# Editing a nanobody against an Arm DNA-binding domain-containing protein

The target is an Arm DNA-binding domain-containing protein from Bacteroidales.

Target sequence: MSTTVNVVCYKSKVLKNNESPLMIRVCKDWKMKYQSLGISILPKYWDFKANKPTSKCPNKEYTERLIAEKVKVYTDKVIGFKSQEKNLQQLL

Starting nanobody, numbered sequentially along the chain: EVQLVESGGGLVRAGGSLRLSCAASLRSGLGSLDLMGWFRQDPGKEREFVAAIFWNDGVTSYPDSVKGRFTISKDNARNAVYLQMNNLKPEDTAVYYCAVDRPSRDGTVSYEYWGQGTQVTVSS

Folding the sequences together gives this model.
């Protein structure tokens, strides 16, 4: 069974500015773990099928770059370049 | 907190199809981070993972033993998941359980809720 890593929008949590948090989701089989990316987005600008900003998202390209940067920080902090798969299993 | 009711079990011949349903009853509805799924258990054995679906984005997961034959789907309006089982084999005979795994707010732990199960019997 494969391990999946996705960025998801926690739409049911609404912050003061009406945005919802973006989370990294790590899943293997039935086991899952969520970690906040520390950024948020208006749900109407999130494509819930593709798990990325919609074409109408203001500053879409900057937002996508920021998301990728935060994911990289998370994966570098926890799993390192050479031991990536091993550390993901420990997170689960 | 979460009550799960399975239905759709029964007796079917090998090669046949069956569709299981699971309705969730809960105070606030299923959360966007909830994972719903199906397990099965033969008498005297441990429960085996069968299928899962993330409530928010509909991403699915299956073990190799059922991949291509079983399909999990959801109905957001009914707070329900379904398991379509095709090309059934005698080894698919088991009690099938619906489950929900709900993460805590910080995601460090999760809470599991289980249905009572529905019998599926596949005759050769």
């Amino acid at each position: 069974m494969s391990t999946t890593v996705n960025v998801v929008c926690y739409k049911s949590k609404v912050l003061k500015n009406n945005e919802s948090p973006l989370m990294i989701r790590v899943c293997k089989d039935w086991k899952m773990k969520y970690q906040s990316l520390g950024i948020s987005i208006l749900p109407k600008y999130w494509d819930f099928k593709a798990n990325k900003p919609t074409s109408k998202c203001p500053n879409k390209e900057y937002t996508e770059r920021l998301i990728a940067e935060k994911v990289k920080v998370y994966t570098d902090k926890v799993i390192g370049f050479k031991s990536q798969e091993k550390n993901l299993q420990q997170l689960l | 907190e979460v009550q799960l009711v399975e239905s759709g079990g029964g007796l079917v011949r090998a090669g046949g199809s069956l569709r299981l349903s699971c309705a969730a009853s809960l105070r606030s509805g299923l959360g966007s981070l909830d994972l719903m799924g199906w397990f099965r258990q033969d008498p005297g054995k441990e429960r085996e993972f069968v299928a899962a679906i993330f409530w928010n984005d509909g991403v699915t997961s299956y073990p190799d033993s059922v991949k291509g034959r079983f399909t999990i789907s959801k109905d957001n309006a009914r707070n329900a998941v379904y398991l379509q089982m095709n090309n059934l084999k005698p080894e698919d005979t088991a009690v099938y359980y619906c489950a929900v795994d709900r993460p805590s707010r910080d995601g460090t732990v999760s809470y599991e809720y289980w249905g009572q199960g529905t019998q599926v019997t596949v005759s050769s």

All structures and binding effects described here are computed predictions, not measurements.

1. Q: What do L35I in CDR1 and S61W in CDR2 do to the starting binder? A: The mutant is inferior by the score. Originally, Leu35 rests against target Met32, and Ser61 grazes target Asp29. The mutant cannot be placed reliably on the target, so its contacts are unknown. Isoleucine's branching or tryptophan's bulk could be responsible.

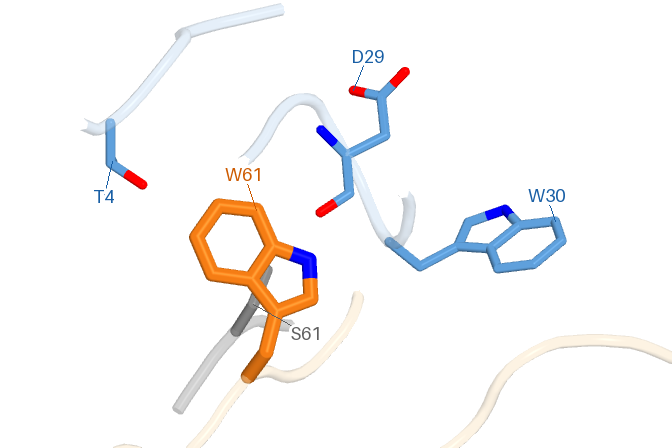
S61W with target Thr4, Asp29 and Trp30, showing the old side chain in gray, the new one in orange and target residues in blue. Here and below, any dashes link polar atoms that lie close in one sampled model; the text goes by what most predictions agree on, which may be fewer bonds.

2. Q: How does the binder fare with F54L in CDR2 and G107L in CDR3? A: By the score it is inferior to the start. The Phe54 ring lies against target Arg25, Cys27 and Met32, while Gly107 skims target Lys33 and Tyr34. Leucine may cover the ring's patch less well, but the mutant has no dependable pose to confirm this.

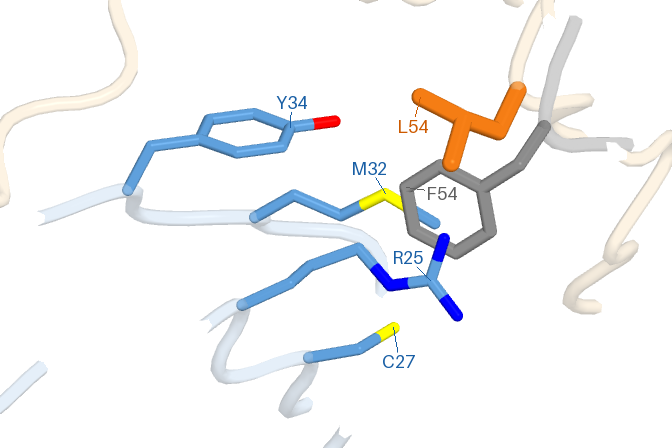
F54L with target Arg25, Cys27, Met32 and Tyr34.

3. Q: What about two prolines, L35P in CDR1 and R105P in CDR3? A: This pair is inferior by the score. It replaces the leucine that meets target Met32 and an arginine that only brushes target Lys13. Proline restricts the backbone and removes its amide hydrogen, so distortion is plausible, although the mutant's placement is uncertain.

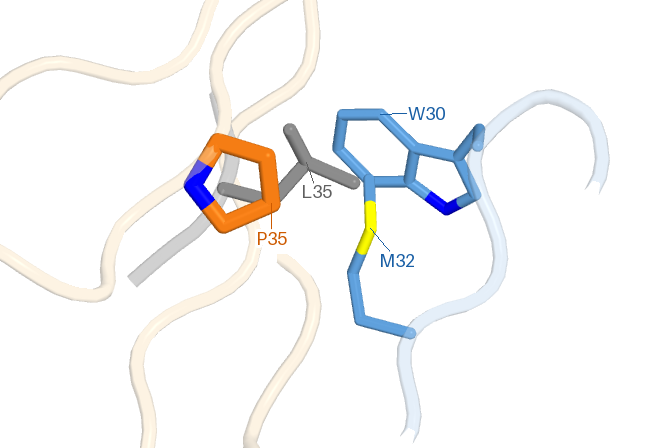
L35P with target Trp30 and Met32.

4. Q: What follows from L33V and G37Y, both in CDR1? A: The score rates the mutant inferior. Leu33 sits against target Tyr10 and Tyr34, with a backbone hydrogen bond to the latter, while Gly37 has no consistent target contact. Valine shortens the reach toward the rings, and tyrosine may crowd the binder itself. No trustworthy pose is available to test either idea.

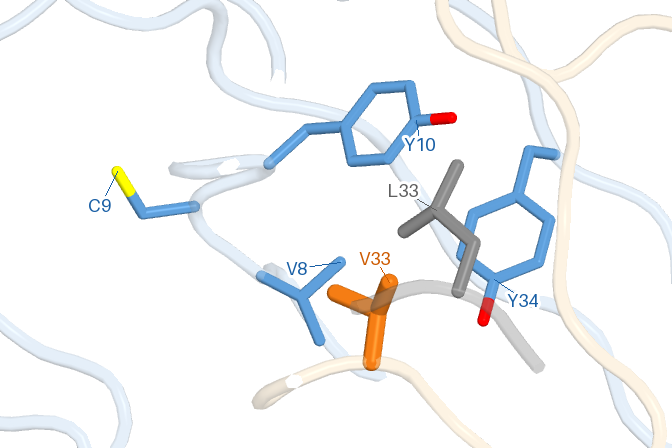
L33V with target Val8, Cys9, Tyr10 and Tyr34.

5. Q: How do A52D in CDR2 and R105E in CDR3 compare with the start? A: Together they are inferior by the score. Ala52 has no lasting contact with the target, and Arg105 only a faint one with target Lys13. Added negative charge may be costly near target Asp29, but the mutant's position is too uncertain to tell.

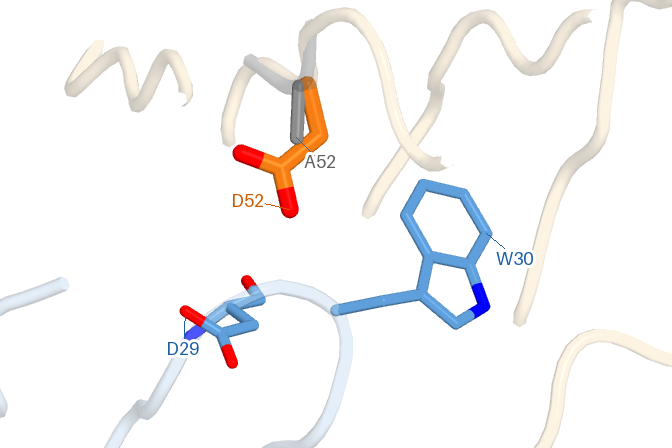
A52D laid onto the earlier design's pose, with target Asp29 and Trp30.

6. Q: What happens when L35I is paired with G37K in CDR1? A: The result is inferior by the score, leaving the start as the best design so far. One edit reshapes the side chain against target Met32, and the other puts a long, charged side chain where there was none. Without a reliable pose, contacts cannot explain the loss.

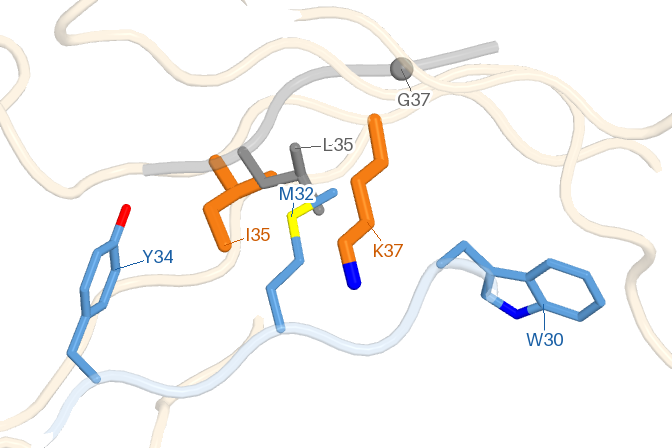
L35I and G37K with target Trp30, Met32 and Tyr34.

7. Q: What is the effect of D101E and R105S in CDR3? A: The mutant is superior by the score, and both edits are kept. Asp101 lies against target Met32. Glu101 retains that contact and also reaches target Trp30, packing against it and forming a hydrogen bond. Position 105 trades a light touch on target Lys13 for one on Tyr10. Glutamate's extra length is a likely contributor, though neither edit is tested alone.

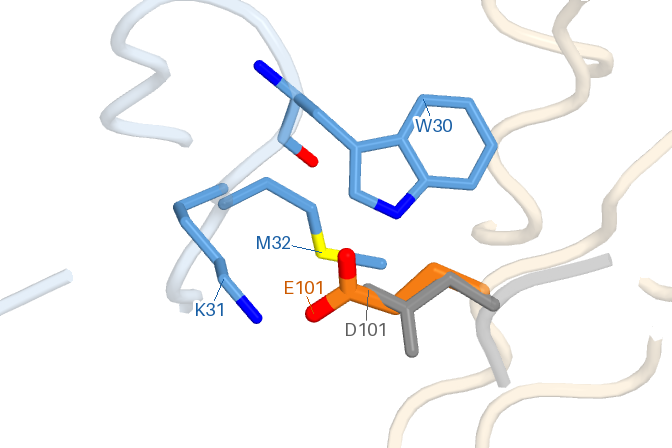
D101E with target Trp30, Lys31 and Met32.

8. Q: What does G107N in CDR3 do on its own? A: It is about level with the best design so far by the score, and is not kept. Gly107 hardly meets target Tyr34, whereas Asn107 leans on it and hydrogen-bonds to its backbone. The cost of taking water away from the amide may cancel the value of these contacts.

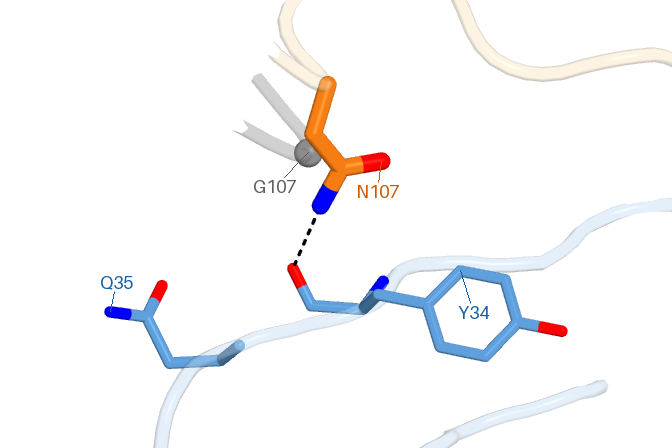
G107N with target Tyr34 and Gln35.

9. Q: And S32E in CDR1 on its own? A: This mutant is far superior by the score and becomes the best design so far. Ser32 only skims target Tyr10, Lys11 and Ser12. Glu32 packs against the first two, and hydrogen-bonds to the target backbone at Lys11 and Ser12 and to the Ser12 side chain. A carboxylate on a longer arm seems well suited to this loop's amide and hydroxyl donors. Elsewhere, the hydrogen bond to target Trp30 passes from binder Glu101 to Glu112.

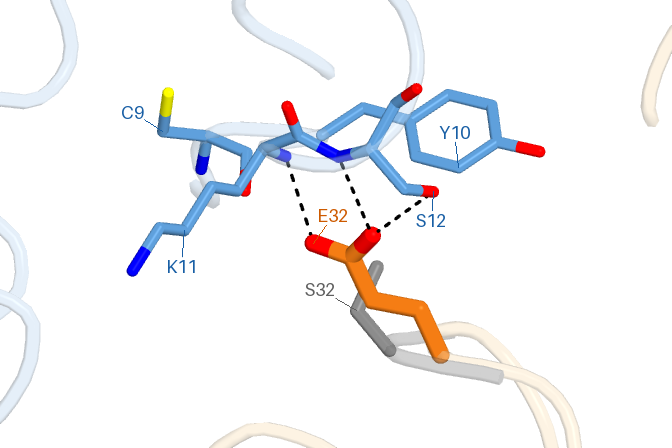
S32E with target Cys9, Tyr10, Lys11 and Ser12.

10. Q: How does L35I in CDR1 fare alongside T108S in CDR3? A: By the score, the pair is inferior. Like leucine, Ile35 contacts target Trp30 and Met32, and Ser108 picks up a faint contact with target Lys33. Binder Glu112 gains a salt bridge to target Lys31, while binder Ala52 loses its packing against target Trp30. All three mutants containing L35I lose ground, suggesting that leucine's shape matters, although each carries a second edit.

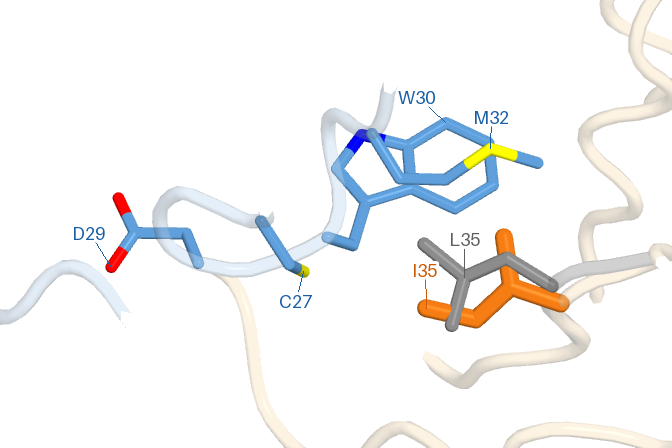
L35I with target Cys27, Asp29, Trp30 and Met32.

11. Q: What comes of D57E and V59S in CDR2? A: The mutant is far inferior by the score. Asp57 forms a salt bridge with target Arg25 and a hydrogen bond with target Asn51, and Glu57 keeps only the bridge. Ser59 gives up valine's light contact with target Asn6 and Arg25. Binder Phe49 also leaves target Asp29, and binder Asn56 loses its hydrogen bond to target Arg25. The longer acid may unsettle this region despite its unchanged charge.

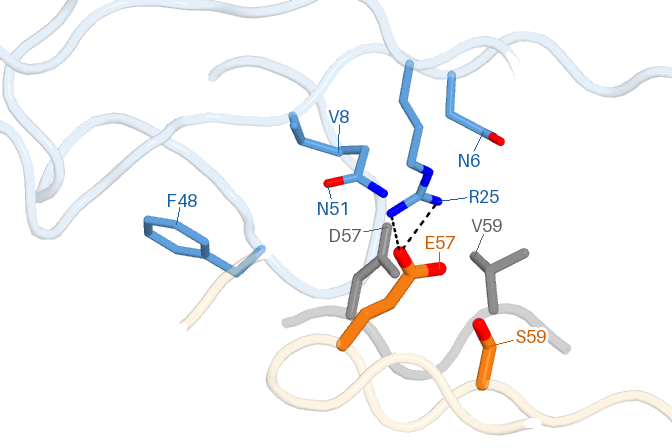
D57E and V59S with target Asn6, Val8, Arg25, Phe48 and Asn51.

12. Q: Where do N56G in CDR2 and E101N in CDR3 leave the binder? A: It is superior by the score, and both edits carry forward. Gly56 gives up a hydrogen bond to target Arg25. Asn101 maintains the packing against target Trp30 and Met32 and adds a hydrogen bond to the Trp30 backbone, while binder Phe49 loses contact with that tryptophan. A neutral residue may suit this largely nonpolar patch better than an acid, though glycine's flexibility could also help.

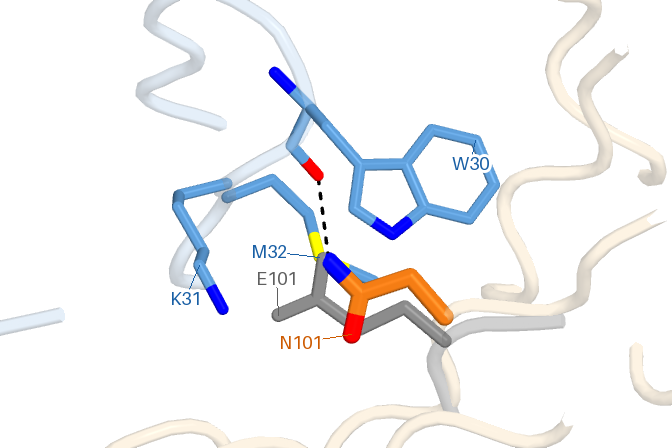
E101N with target Trp30, Lys31 and Met32.

13. Q: What about L33V in CDR1 with T108E in CDR3? A: The score marks this mutant as inferior. Val33 keeps leucine's contacts with target Tyr10 and Tyr34, including the backbone hydrogen bond, and position 108 grazes target Lys33 both before and after. These unchanged contacts do not explain the result.

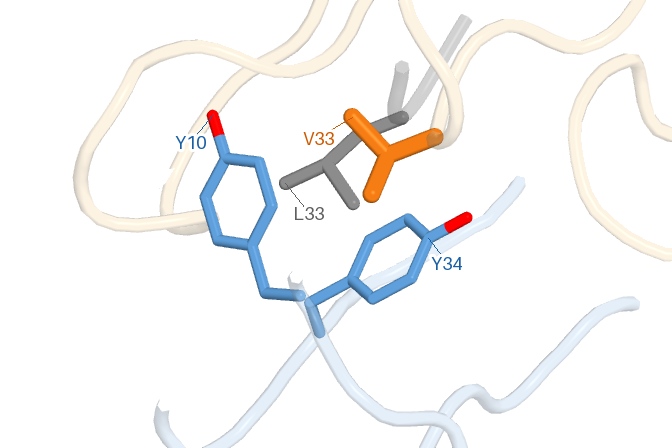
L33V with target Tyr10 and Tyr34.

14. Q: How does D57E in CDR2 perform with E112I in CDR3? A: The combination is far inferior by the score. Here Glu57 preserves both the salt bridge to target Arg25 and the hydrogen bond to target Asn51. Ile112 cannot make glutamate's hydrogen bond to target Trp30 and scarcely reaches it. That loss may matter, but two large setbacks involving D57E also suggest that the longer acid fits poorly.

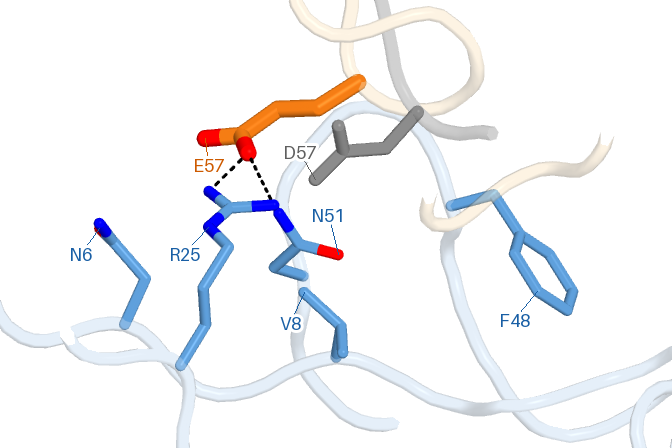
D57E with target Asn6, Val8, Arg25, Phe48 and Asn51.

15. Q: What do E32K in CDR1 and D106E in CDR3 produce? A: They give a far inferior mutant by the score. Lys32 rests against target Phe48, abandoning glutamate's packing and hydrogen bonds along target Tyr10, Lys11 and Ser12. Position 106 merely shifts a faint contact from target Tyr34 to Tyr10. The charge reversal is the likelier cause, since lysine's charged tip cannot accept hydrogen bonds.

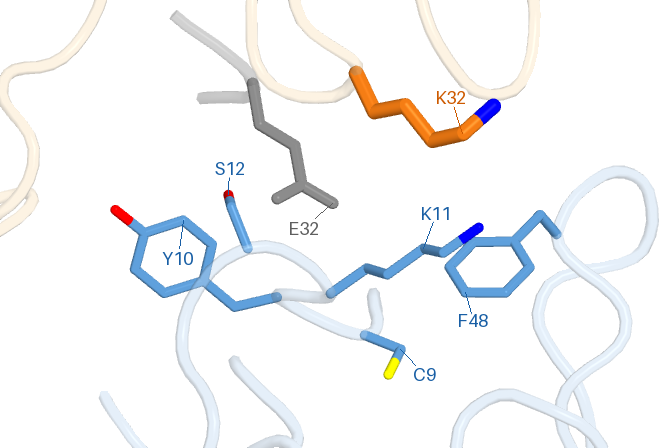
E32K with target Cys9, Tyr10, Lys11, Ser12 and Phe48.

16. Q: What happens with L35D in CDR1 and F54Y in CDR2? A: By the score, the mutant is far inferior. Leu35 covers target Trp30 and Met32, and Phe54 covers target Arg25, Cys27 and Met32. After the edits, no credible pose emerges. Burying a charge or a hydroxyl in this mostly hydrophobic area is probably costly, but their effects cannot be separated.

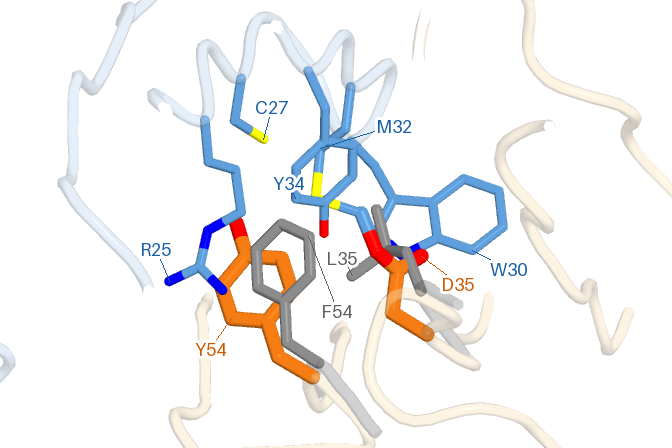
F54Y and L35D with target Arg25, Cys27, Trp30, Met32 and Tyr34.

17. Q: What follows from M36V in CDR1 and N101M in CDR3? A: The mutant is superior by the score and becomes the best design so far. Position 36 only brushes target Trp30 with either residue. Met101 loses asparagine's hydrogen bond to the target backbone but still lies against target Trp30 and Met32, and binder Phe49 regains its contact with Trp30. Nonpolar packing may be worth more here than the bond, although Val36 could contribute indirectly.

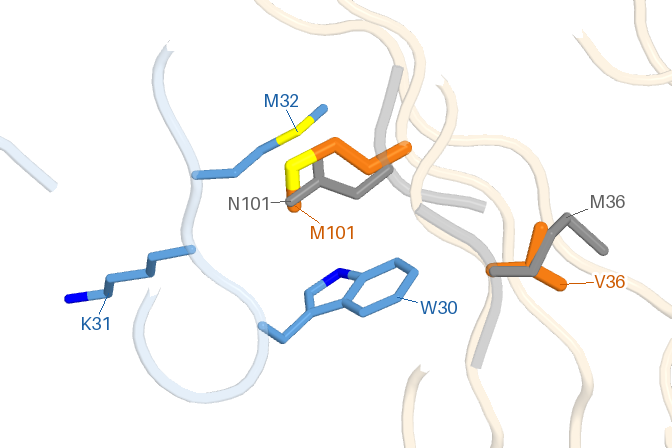
N101M and M36V with target Trp30, Lys31 and Met32.

18. Q: How does the binder respond to L33N in CDR1 and G107P in CDR3? A: It is superior by the score, and both edits are kept. Asn33 exchanges leucine's contacts with target Tyr10 and Tyr34 for a hydrogen bond to the backbone of target Cys9. Where glycine only grazed Tyr34, Pro107 nestles against both tyrosines and target Met23. Binder Glu32 leaves target Tyr10 and Lys11 for Phe48. Binder Asp57 adds a backbone-to-backbone hydrogen bond with target Phe48 and packing against Asn51. Proline appears to take over leucine's hydrophobic role, so the edits may depend on each other.

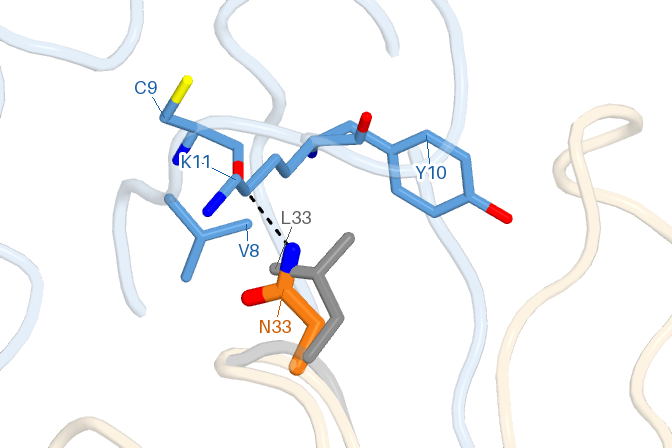
L33N with target Val8, Cys9, Tyr10 and Lys11, with the old binder laid onto the new pose.

Mutant 18 is the best design overall, far superior to the start by the score and with a confidently predicted interface. Relative to the start, it carries S32E, L33N, M36V, N56G, D101M, R105S and G107P.

Final sequence: EVQLVESGGGLVRAGGSLRLSCAASLRSGLGENDLVGWFRQDPGKEREFVAAIFWGDGVTSYPDSVKGRFTISKDNARNAVYLQMNNLKPEDTAVYYCAVMRPSSDPTVSYEYWGQGTQVTVSS

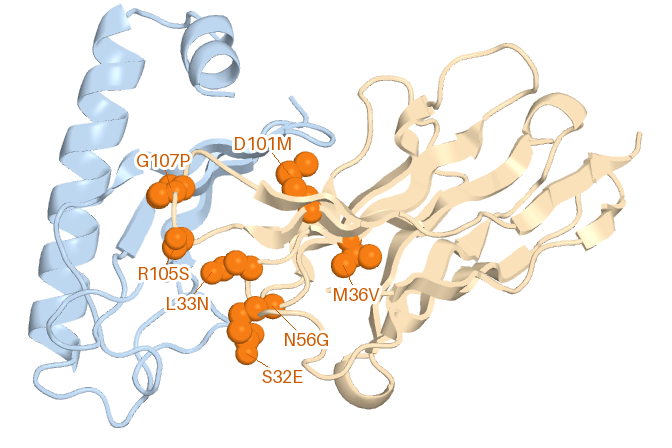
The whole final complex, with the target in pale blue, the binder in pale orange and side chains that differ from the start as orange spheres.

For this target, the predictions favor a mostly nonpolar surface around its Trp30 and Met32. Binder Leu35, Phe39, Phe49, Ala52, Ala99 and Met101 surround the tryptophan, and Glu112 hydrogen-bonds to it. Binder Phe54, Met101 and Pro103 cover the methionine. Target Tyr10 and Tyr34 also appear to want a hydrophobic partner, supplied first by binder Leu33 and finally by Pro107.

Among polar positions, the predictions favor the short acid Asp57 facing target Arg25 and Asn51, and Asn33 reaching the target backbone when accompanied by Pro107. Glutamate at binder position 32 is the only gain isolated by a single edit, although its modelled contacts later shift.

The predictions disfavor mutants that replace binder Leu35 or Phe54, lengthen Asp57, enlarge Gly37, or introduce Lys32, Val33, Asp52 or Ile112. Each of these warnings comes from paired edits, so the blame on any one residue remains an inference.